Scientist: The target is an HRDC domain-containing protein from Bacillota: MPIEDTPIYKELREYRIVKSREERIKAYYIYNNAQMEQIIAEMPETYGELMQIKGFADKNCSKYGDAIIDIVKKHK

The starting antibody Fv, with each chain numbered sequentially, is: VH: EVKLVESGGGLVQPGGSLSLSCAASGFTLSYRYMTWVRQPPGKALEWLALIRNMFRGGTTEYSASVKGRFTISRDNSQSILYLQMNALRAEDSATYYCTRQVGRSGAMNYWGQGTTLTVSS VL: DIQMTQSPASLSVSVGETVTITCRATKNIDNKLAWYQQKQGRSPQLLVYAANFLADGVPSRFSGSGSGTQFSLRINSLQSEDFGNYYCQHGYSFPLTFGGGTKLEIK

Backbone model:
């Protein structure tokens, strides 16, 4: 199954779309496709696990981390 | 709740074969890196094998001690991880654990209760 | 292969004391170091991953530190339930290897 067809990919993409509209910024400023694929490949369930993914050590973790972890846990 | 339950251990003669199973629940098995680790009585832990998640192609890795004799596999529809063990030796006697790994980090955050293999004549 | 050397091999201490266990890798493993606790007759439990992140449900009296080749696990204010065996493990490259263990005994 292609990664784009997985339920977790679709939910991470939908969250990104919603947040980009709310914040009036381009979607890739939330997280880019490479980062989304890393989230899925690593399946982080805690803040510490998410911080091990390149690009999530700082402000992106604090801003979007809770939602990302909730999505991962939903698809666990 | 994440749960791992190993089964299939027992007494086997040298040169014999045995298949271990690990029933996984509370998560999607195909999304996870899974490993087998063993511990001989009174000794340290030894990593044996790993199977990557579907996003990494489900590829496998083996320790030198078991490569060519043991095979890790899984049935994602039944949520069961397997370890097929062939050409068993007395040195393979141990408690065998099924583990779930934190992505590619190598840490193992969930462990089953273990199943015991004894290889003796 | 990367070898992990733990010290001490065993330790006898009293409840309330502070304990430090060390782990040395033969090669730089960045922060790819985990610590496990194993009580007699039980399966191992993850305490620390990525050198200094506590696993869920682990009391804050446990802490990990280090990077590269030298790592430590510290247990502050030791409790009676903390005795058992402790193992470090690297996840940097294959094969994954464990330290030889540290037996922590409570006086």
């Amino acid at each position: 199954m292609p990664i784009e067809d997985t339920p977790i990919y679709k939910e991470l993409r939908e969250y990104r779309i919603v947040k980009s509209r709310e914040e009036r910024i381009k979607a890739y400023y939330i997280y880019n496709n490479a980062q989304m694929e890393q989230i899925i490949a690593e399946m982080p369930e805690t803040y510490g696990e998410l911080m091990q993914i390149k690009g999530f050590a700082d402000k992106n973790c604090s801003k979007y981390g809770d939602a990302i972890i909730d999505i991962v846990k939903k698809h666990k | 709740e994440v749960k791992l339950v190993e089964s299939g251990g027992g007494l086997v003669q040298p040169g014999g074969s045995l298949s271990l199973s690990c029933a996984a629940s509370g998560f999607t098995l195909s999304y996870r890196y899974m490993t087998w680790v063993r511990q001989p009585p009174g000794k340290a832990l030894e990593w044996l094998a790993l199977i990557r998640n579907m996003f990494r192609g489900g590829t496998t890795e083996y320790s030198a001690s078991v490569k060519g004799r043991f095979t890790i596999s899984r049935d994602n529809s039944q949520s069961i991880l397997y370890l097929q063990m062939n050409a068993l030796r007395a040195e393979d006697s141990a408690t065998y654990y099924c583990t779930r790994q934190v992505g590619r980090s190598g840490a193992m955050n969930y462990w089953g209760q273990g199943t015991t293999l004894t290889v003796s004549s | 292969d990367i070898q992990m050397t733990q010290s001490p091999a065993s330790l006898s201490v009293s409840v309330g004391e502070t304990v430090t266990i060390t782990c040395r890798a033969t090669k730089n493993i960045d922060n790819k170091l985990a610590w496990y606790q194993q009580k007699q007759g039980r399966s191992p439990q993850l305490l620390v991953y990525a050198a200094n992140f506590l696993a869920d449900g682990v009391p804050s009296r446990f802490s990990g530190s280090g990077s590269g080749t030298q790592f430590s696990l510290r247990i502050n204010s030791l409790q009676s339930e903390d005795f058992g065996n402790y193992y470090c493990q690297h996840g940097y490259s294959f094969p994954l290897t464990f330290g030889g263990g540290t037996k922590l005994e409570i006086k």

Colleague: Every structure and verdict here comes from computation, with no affinity measured.

Scientist: What happens with VH N53V/G103R plus VL N31H?

Colleague: The modelled interface deteriorates. Originally, VH Asn53 in CDR-H2 hydrogen-bonds to the backbone of target Ala41, VL Asn31 in CDR-L1 bonds to target Gln52, and VH Gly103 grazes the surface. Valine cannot make that side-chain bond, but the mutant has no reliable pose to confirm a cause.

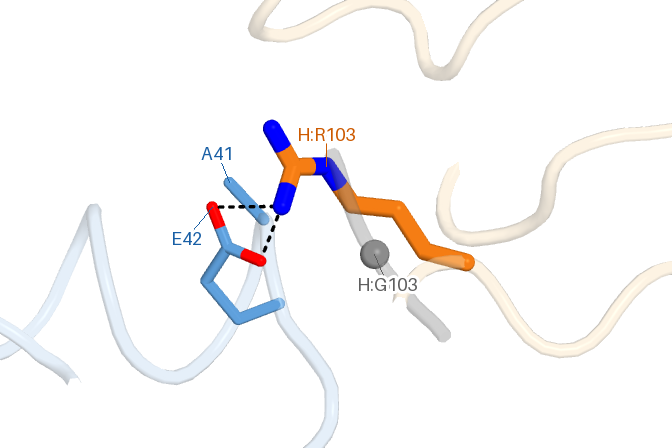
VH G103R beside target Ala41 and Glu42, with the old side chain gray, the new one orange and the target blue. These views use one predicted model apiece and draw its polar contacts as dashes; the description keeps to bonds found in a majority of the models.

Scientist: And VH R32L with VL F53Y?

Colleague: Predicted binding is weaker, with no dependable pose. VH Arg32 in CDR-H1 normally forms a salt bridge with target Glu45 and bonds to the backbone of target Met43; leucine can do neither. VL Phe53 in CDR-L2 had rested against target Gly48 and Met51, so either swap could contribute.

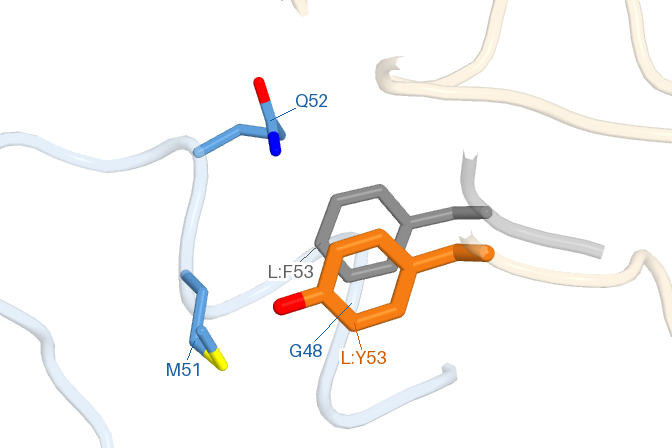
VL F53Y near target Gly48, Met51 and Gln52.

Scientist: How about VH T28I/Y33E/R56Y?

Colleague: It comes out about level, so the working design remains the starting one. VH Ile28 keeps threonine's bond to target Lys76, which runs between backbones. VH Glu33 makes no lasting contact, while VH Tyr56 bonds to target Gln38 and leans on Ala41. A salt bridge and two hydrogen bonds vanish elsewhere, perhaps cancelling those gains.

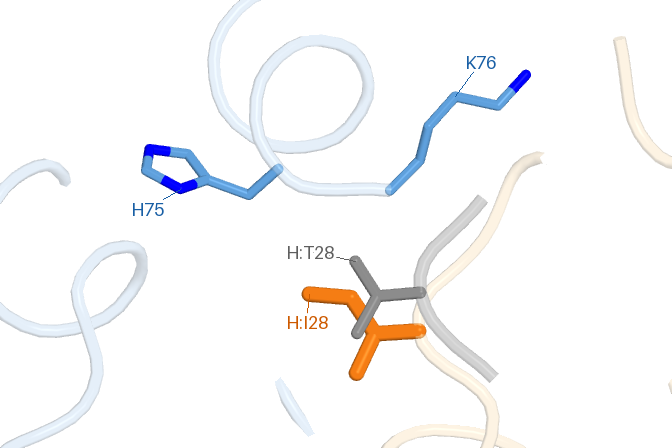
VH T28I beside target His75 and Lys76.

Scientist: What does VL N31H/F53H do?

Colleague: It is predicted to bind more weakly. Histidines replace both the amide bonded to target Gln52 and the greasy ring over Gly48 and Met51. They may fit this patch poorly, though their placement is too uncertain to say.

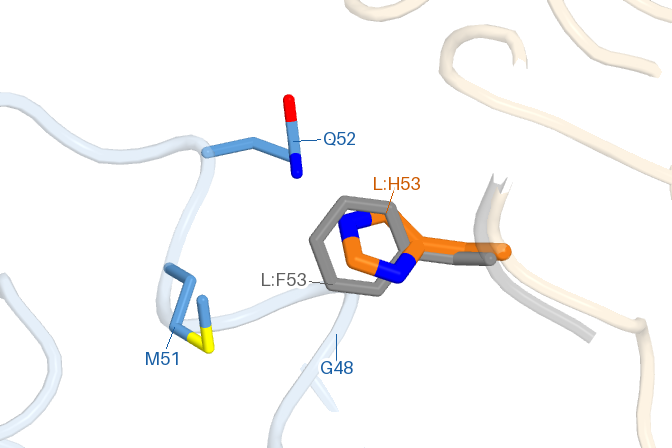
VL F53H with target Gly48, Met51 and Gln52.

Scientist: And VH Y33M/N53R?

Colleague: That falls behind in the prediction and yields no trustworthy pose. VH Tyr33 only brushed target Ala41, whereas VH Asn53 bonded to its backbone. Both mutants replacing that asparagine fare worse, suggesting a small polar group suits the spot, but neither isolates it.

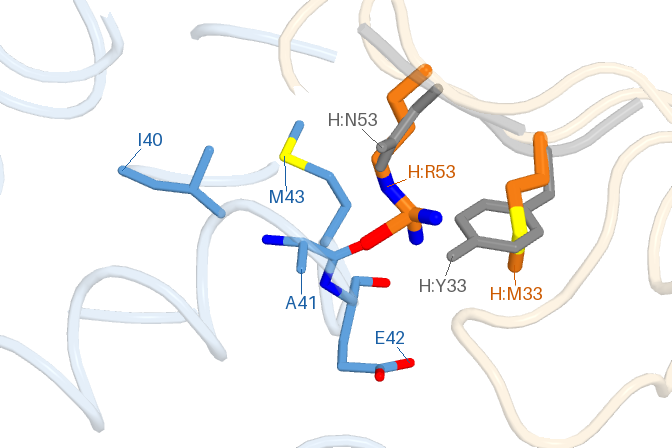
VH Y33M/N53R near target Ile40, Ala41, Glu42 and Met43.

Scientist: What about VH Y31L/R56L?

Colleague: The modelled interaction gets weaker. VH Tyr31 in CDR-H1 had lain against target Met43 and His75, while VH Arg56 in CDR-H2 skimmed Ala41. Leucine may not replace the broad ring, although no firm pose emerges to check that.

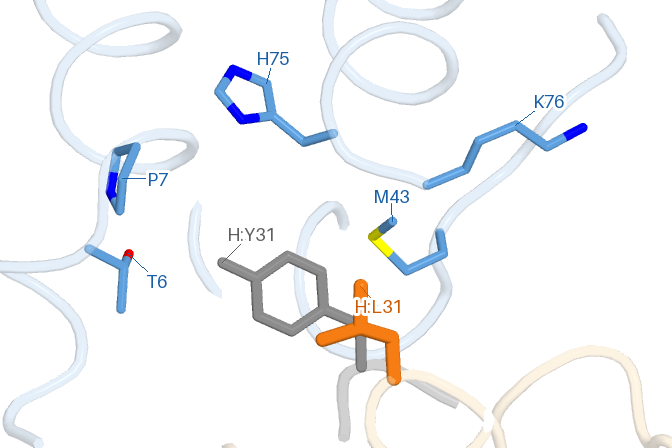
VH Y31L near target Met43, His75 and Lys76.

Scientist: Next is VH Q101I/V102L/G103F, in CDR-H3.

Colleague: The modelled interface improves, and this becomes the working design. VH Leu102 reaches target Glu42 as well as Glu49, which valine already touched. VH Phe103 covers target Ala41 and bonds to Glu42 through its backbone, and VH Arg104 gains contact with target Gln52. VH Ile101, like the glutamine, has no steady partner. Added packing plausibly outweighs losing two hydrogen bonds elsewhere and Arg104's salt bridge to Glu42.

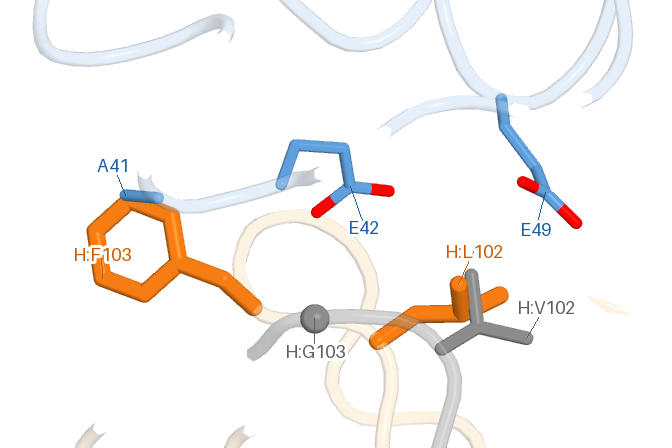
VH V102L/G103F with target Ala41, Glu42 and Glu49.

Scientist: What does VH F55M do alone?

Colleague: Predicted binding is essentially unchanged, so phenylalanine stays. Its ring in CDR-H2 meets target Ile3, Thr6 and Ile40, whereas methionine keeps only Ile40. The contacts don't explain why that costs so little.

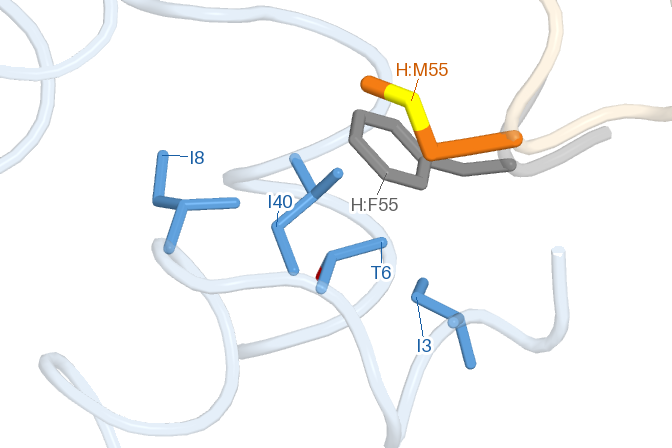
VH F55M near target Ile3, Thr6 and Ile40.

Scientist: And VH F27Y/R100F/N109S?

Colleague: The modelled interface deteriorates sharply, leaving no credible pose. VH Phe27 and Asn109 had only marginal contact with target Lys76 and Glu49, respectively. VH Arg100 in CDR-H3 had a salt bridge to target Glu45, so losing its charge is the likeliest cause.

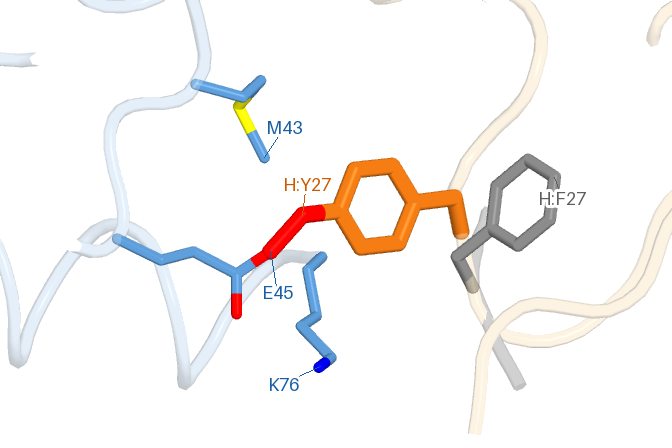
VH F27Y with target Met43, Glu45 and Lys76.

Scientist: How does VH M54W/F55M with VL Y92A fare?

Colleague: Predicted binding is stronger, and the working design takes all three swaps. In CDR-H2, VH Met54 touched target Met1; tryptophan instead covers Ile3 and Thr6. VH Met55 now nestles against target Ile3, Glu37, Ile40 and Ala41, and VH Asn53 regains its bond to Ala41. Since F55M alone was neutral, the gain may come from the pair sharing this largely hydrophobic patch. VL position 92 has no steady contact either way, though an indirect effect is possible.

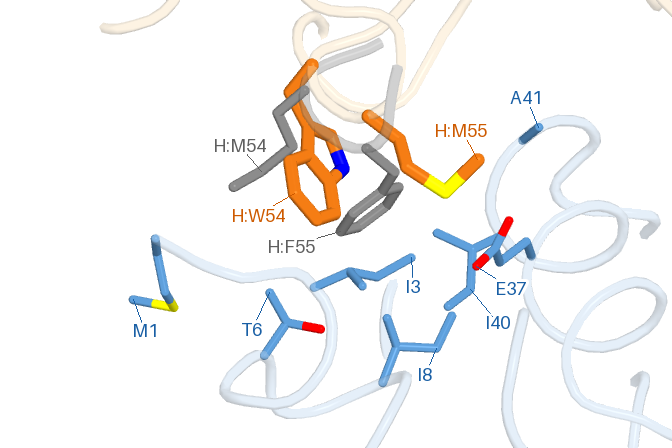
VH M54W/F55M with target Met1, Ile3, Thr6, Glu37, Ile40 and Ala41.

Scientist: What about VL F53W?

Colleague: The prediction hardly moves, and it isn't adopted. Tryptophan covers target Gly48 and Met51 just as phenylalanine does, so the larger ring apparently fits without adding anything.

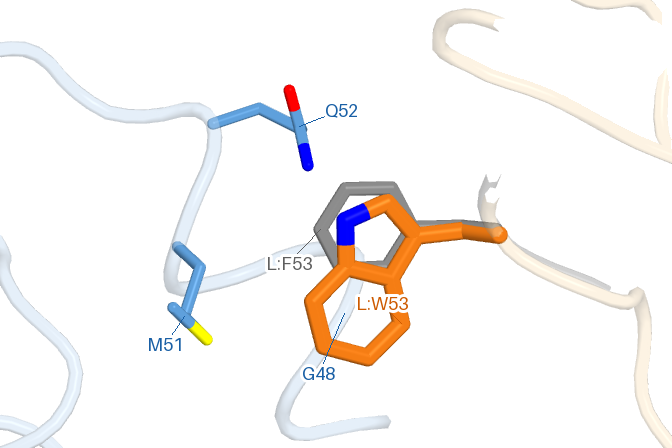
VL F53W beside target Gly48, Met51 and Gln52.

Scientist: And VH R100Y/L102Y with VL F53Y?

Colleague: This is predicted to bind far more weakly, and its pose is unresolved. Tyrosine cannot reproduce VH Arg100's salt bridge with target Glu45, echoing the other aromatic swap there. But VH Leu102's fit against target Glu42 and Glu49 and VL Phe53's against Gly48 and Met51 are also at stake.

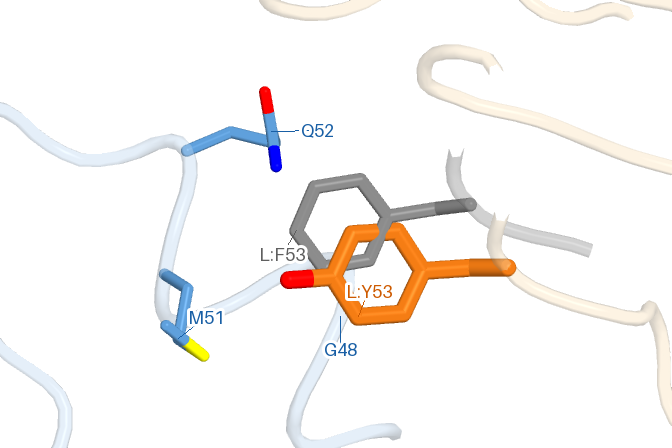
VL F53Y shown with target Gly48, Met51 and Gln52.

Scientist: What happens with VH Y33A?

Colleague: It comes out far ahead in the prediction and joins the working design. The CDR-H1 tyrosine scarcely reached target Ala41, and alanine has no steady contact. However, VH Arg56 gains a salt bridge with target Glu42, while VH Phe103 loses its backbone bond there. Removing the ring may give the arginine room. The earlier glutamate and methionine at 33 were bulkier than alanine and came with other swaps.

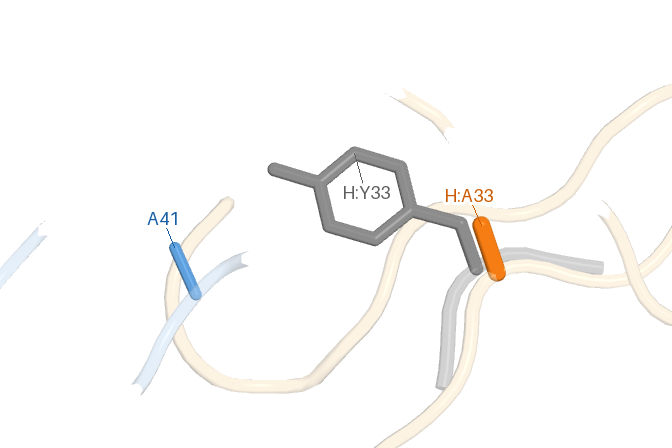
VH Y33A near target Ala41.

Scientist: How about VH Y31Q/R56I with VL F53N?

Colleague: The modelled interaction gets much weaker. VH Ile56 touches target Ala41 but gives up arginine's bond to that backbone and its salt bridge to Glu42. VH Gln31 only skims target Met43 and Lys76, where tyrosine sat snugly, and VL Asn53 loses Met51 and just grazes Gly48. All three losses could matter.

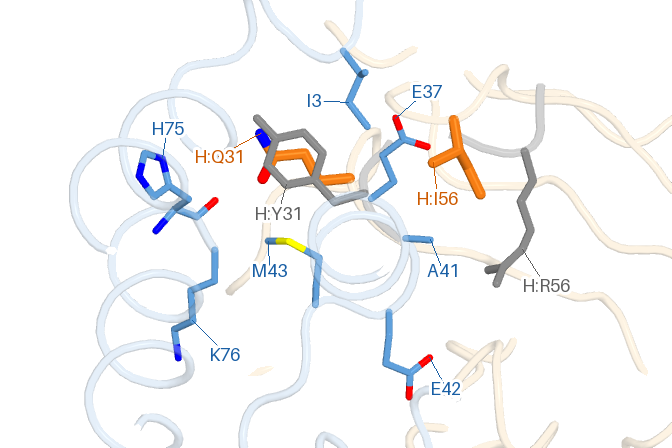
VH Y31Q/R56I with target Ala41, Glu42, Met43, His75 and Lys76.

Scientist: And VH L102F/R104K?

Colleague: This mutant is predicted to bind more tightly and becomes the working design. By now VH Leu102 rests only on target Glu49; phenylalanine spans Glu42, Pro44, Glu49 and Gln52. VH Lys104 drops arginine's bond to target Gln38 but keeps the backbone bond to Glu42 and the packing against Glu42 and Gln52. VH Asn109 also gains a bond to target Glu49, as VL Tyr49 loses one. The ring's wider coverage probably helps, though the swaps aren't separated.

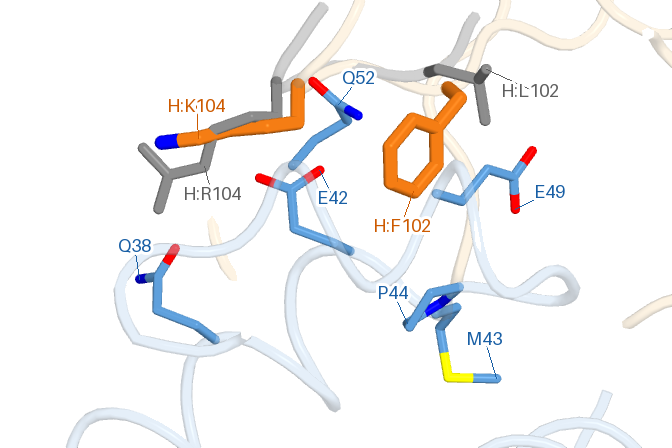
VH L102F/R104K with target Gln38, Glu42, Pro44, Glu49 and Gln52.

Scientist: What does VH F27Q/R32K with VL Y49R give?

Colleague: Predicted binding is much weaker, with no convincing pose. The framework residue VL Tyr49 had bonded to target Thr46 and lain over Gly48 and Glu49. Lysine keeps VH Arg32's charge but may not manage to engage both target Glu45 and the Met43 backbone. VH Phe27 had little contact, though it could support its loop.

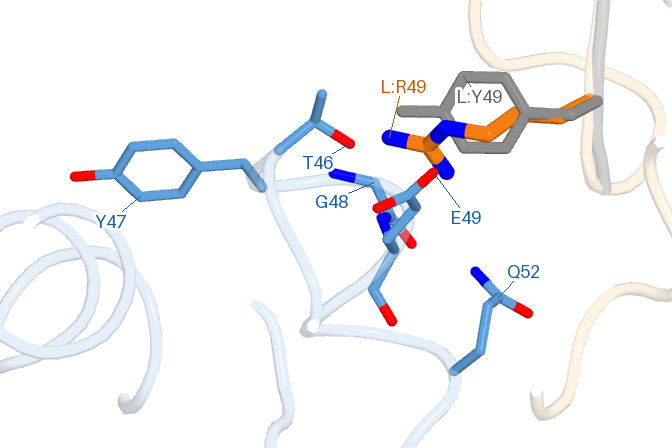
VL Y49R laid onto the earlier design's pose, near target Thr46, Gly48 and Glu49.

Scientist: And VH F27M with VL F53I?

Colleague: It comes out behind in the prediction. VH Met27 stays peripheral to target Lys76, like the phenylalanine. VL Ile53 retains target Gly48 but loses Met51, and VL Asn31 and Ala50 both lose target Gln52. Despite two backbone bonds gained elsewhere, this suggests a flat ring supports that patch better.

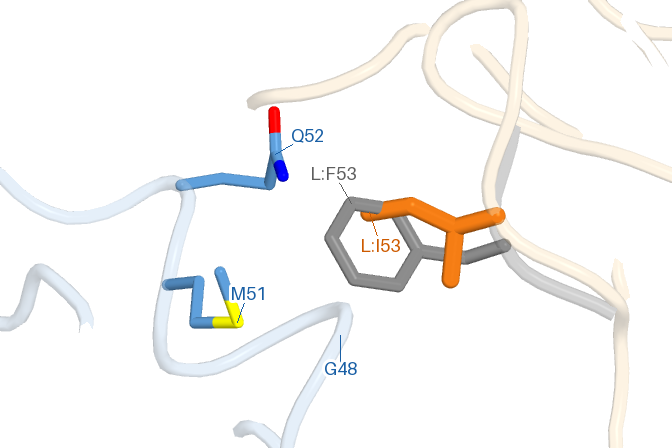
VL F53I beside target Gly48, Met51 and Gln52.

Scientist: Which design is best overall?

Colleague: The one carrying VH Y33A/M54W/F55M/Q101I/V102F/G103F/R104K and VL Y92A. It has a confidently modelled interface and is predicted to bind far more tightly than the start: VH: EVKLVESGGGLVQPGGSLSLSCAASGFTLSYRAMTWVRQPPGKALEWLALIRNWMRGGTTEYSASVKGRFTISRDNSQSILYLQMNALRAEDSATYYCTRIFFKSGAMNYWGQGTTLTVSS VL: DIQMTQSPASLSVSVGETVTITCRATKNIDNKLAWYQQKQGRSPQLLVYAANFLADGVPSRFSGSGSGTQFSLRINSLQSEDFGNYYCQHGASFPLTFGGGTKLEIK

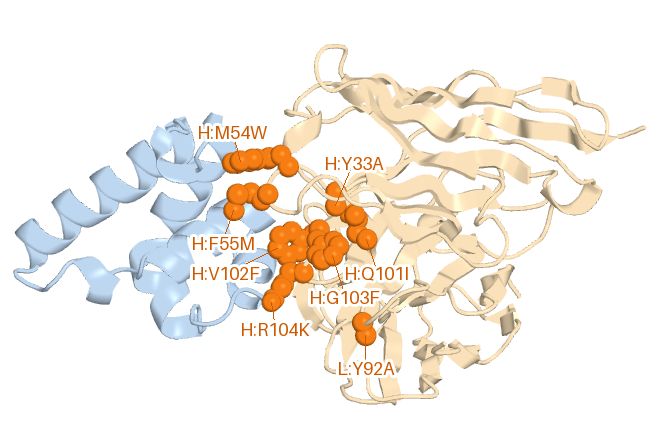
The final complex, with the target pale blue, the binder pale orange and side chains that differ from the start as orange spheres.

Scientist: So what does this target want from a binder?

Colleague: The predictions favor arginines facing its acidic residues: VH 32 and 100 for target Glu45, and VH 56 for Glu42, with a small residue at VH 33. They favor hydrophobic coverage, with VH Trp54 and Met55 around target Ile3, Thr6 and Ile40, and VH Phe102 across Glu42, Pro44, Glu49 and Gln52.

They also favor keeping the rings of VH Tyr31 on target Met43, VL Tyr49 on Gly48 and Glu49, and phenylalanine or tryptophan at VL 53 on Gly48 and Met51. Asparagines at VH 53 and VL 31 supply bonds to target Ala41 and Gln52. Avoid stripping those charges, replacing those asparagines, or trading those rings for smaller or more polar groups, bearing in mind that most of this evidence comes from combined swaps.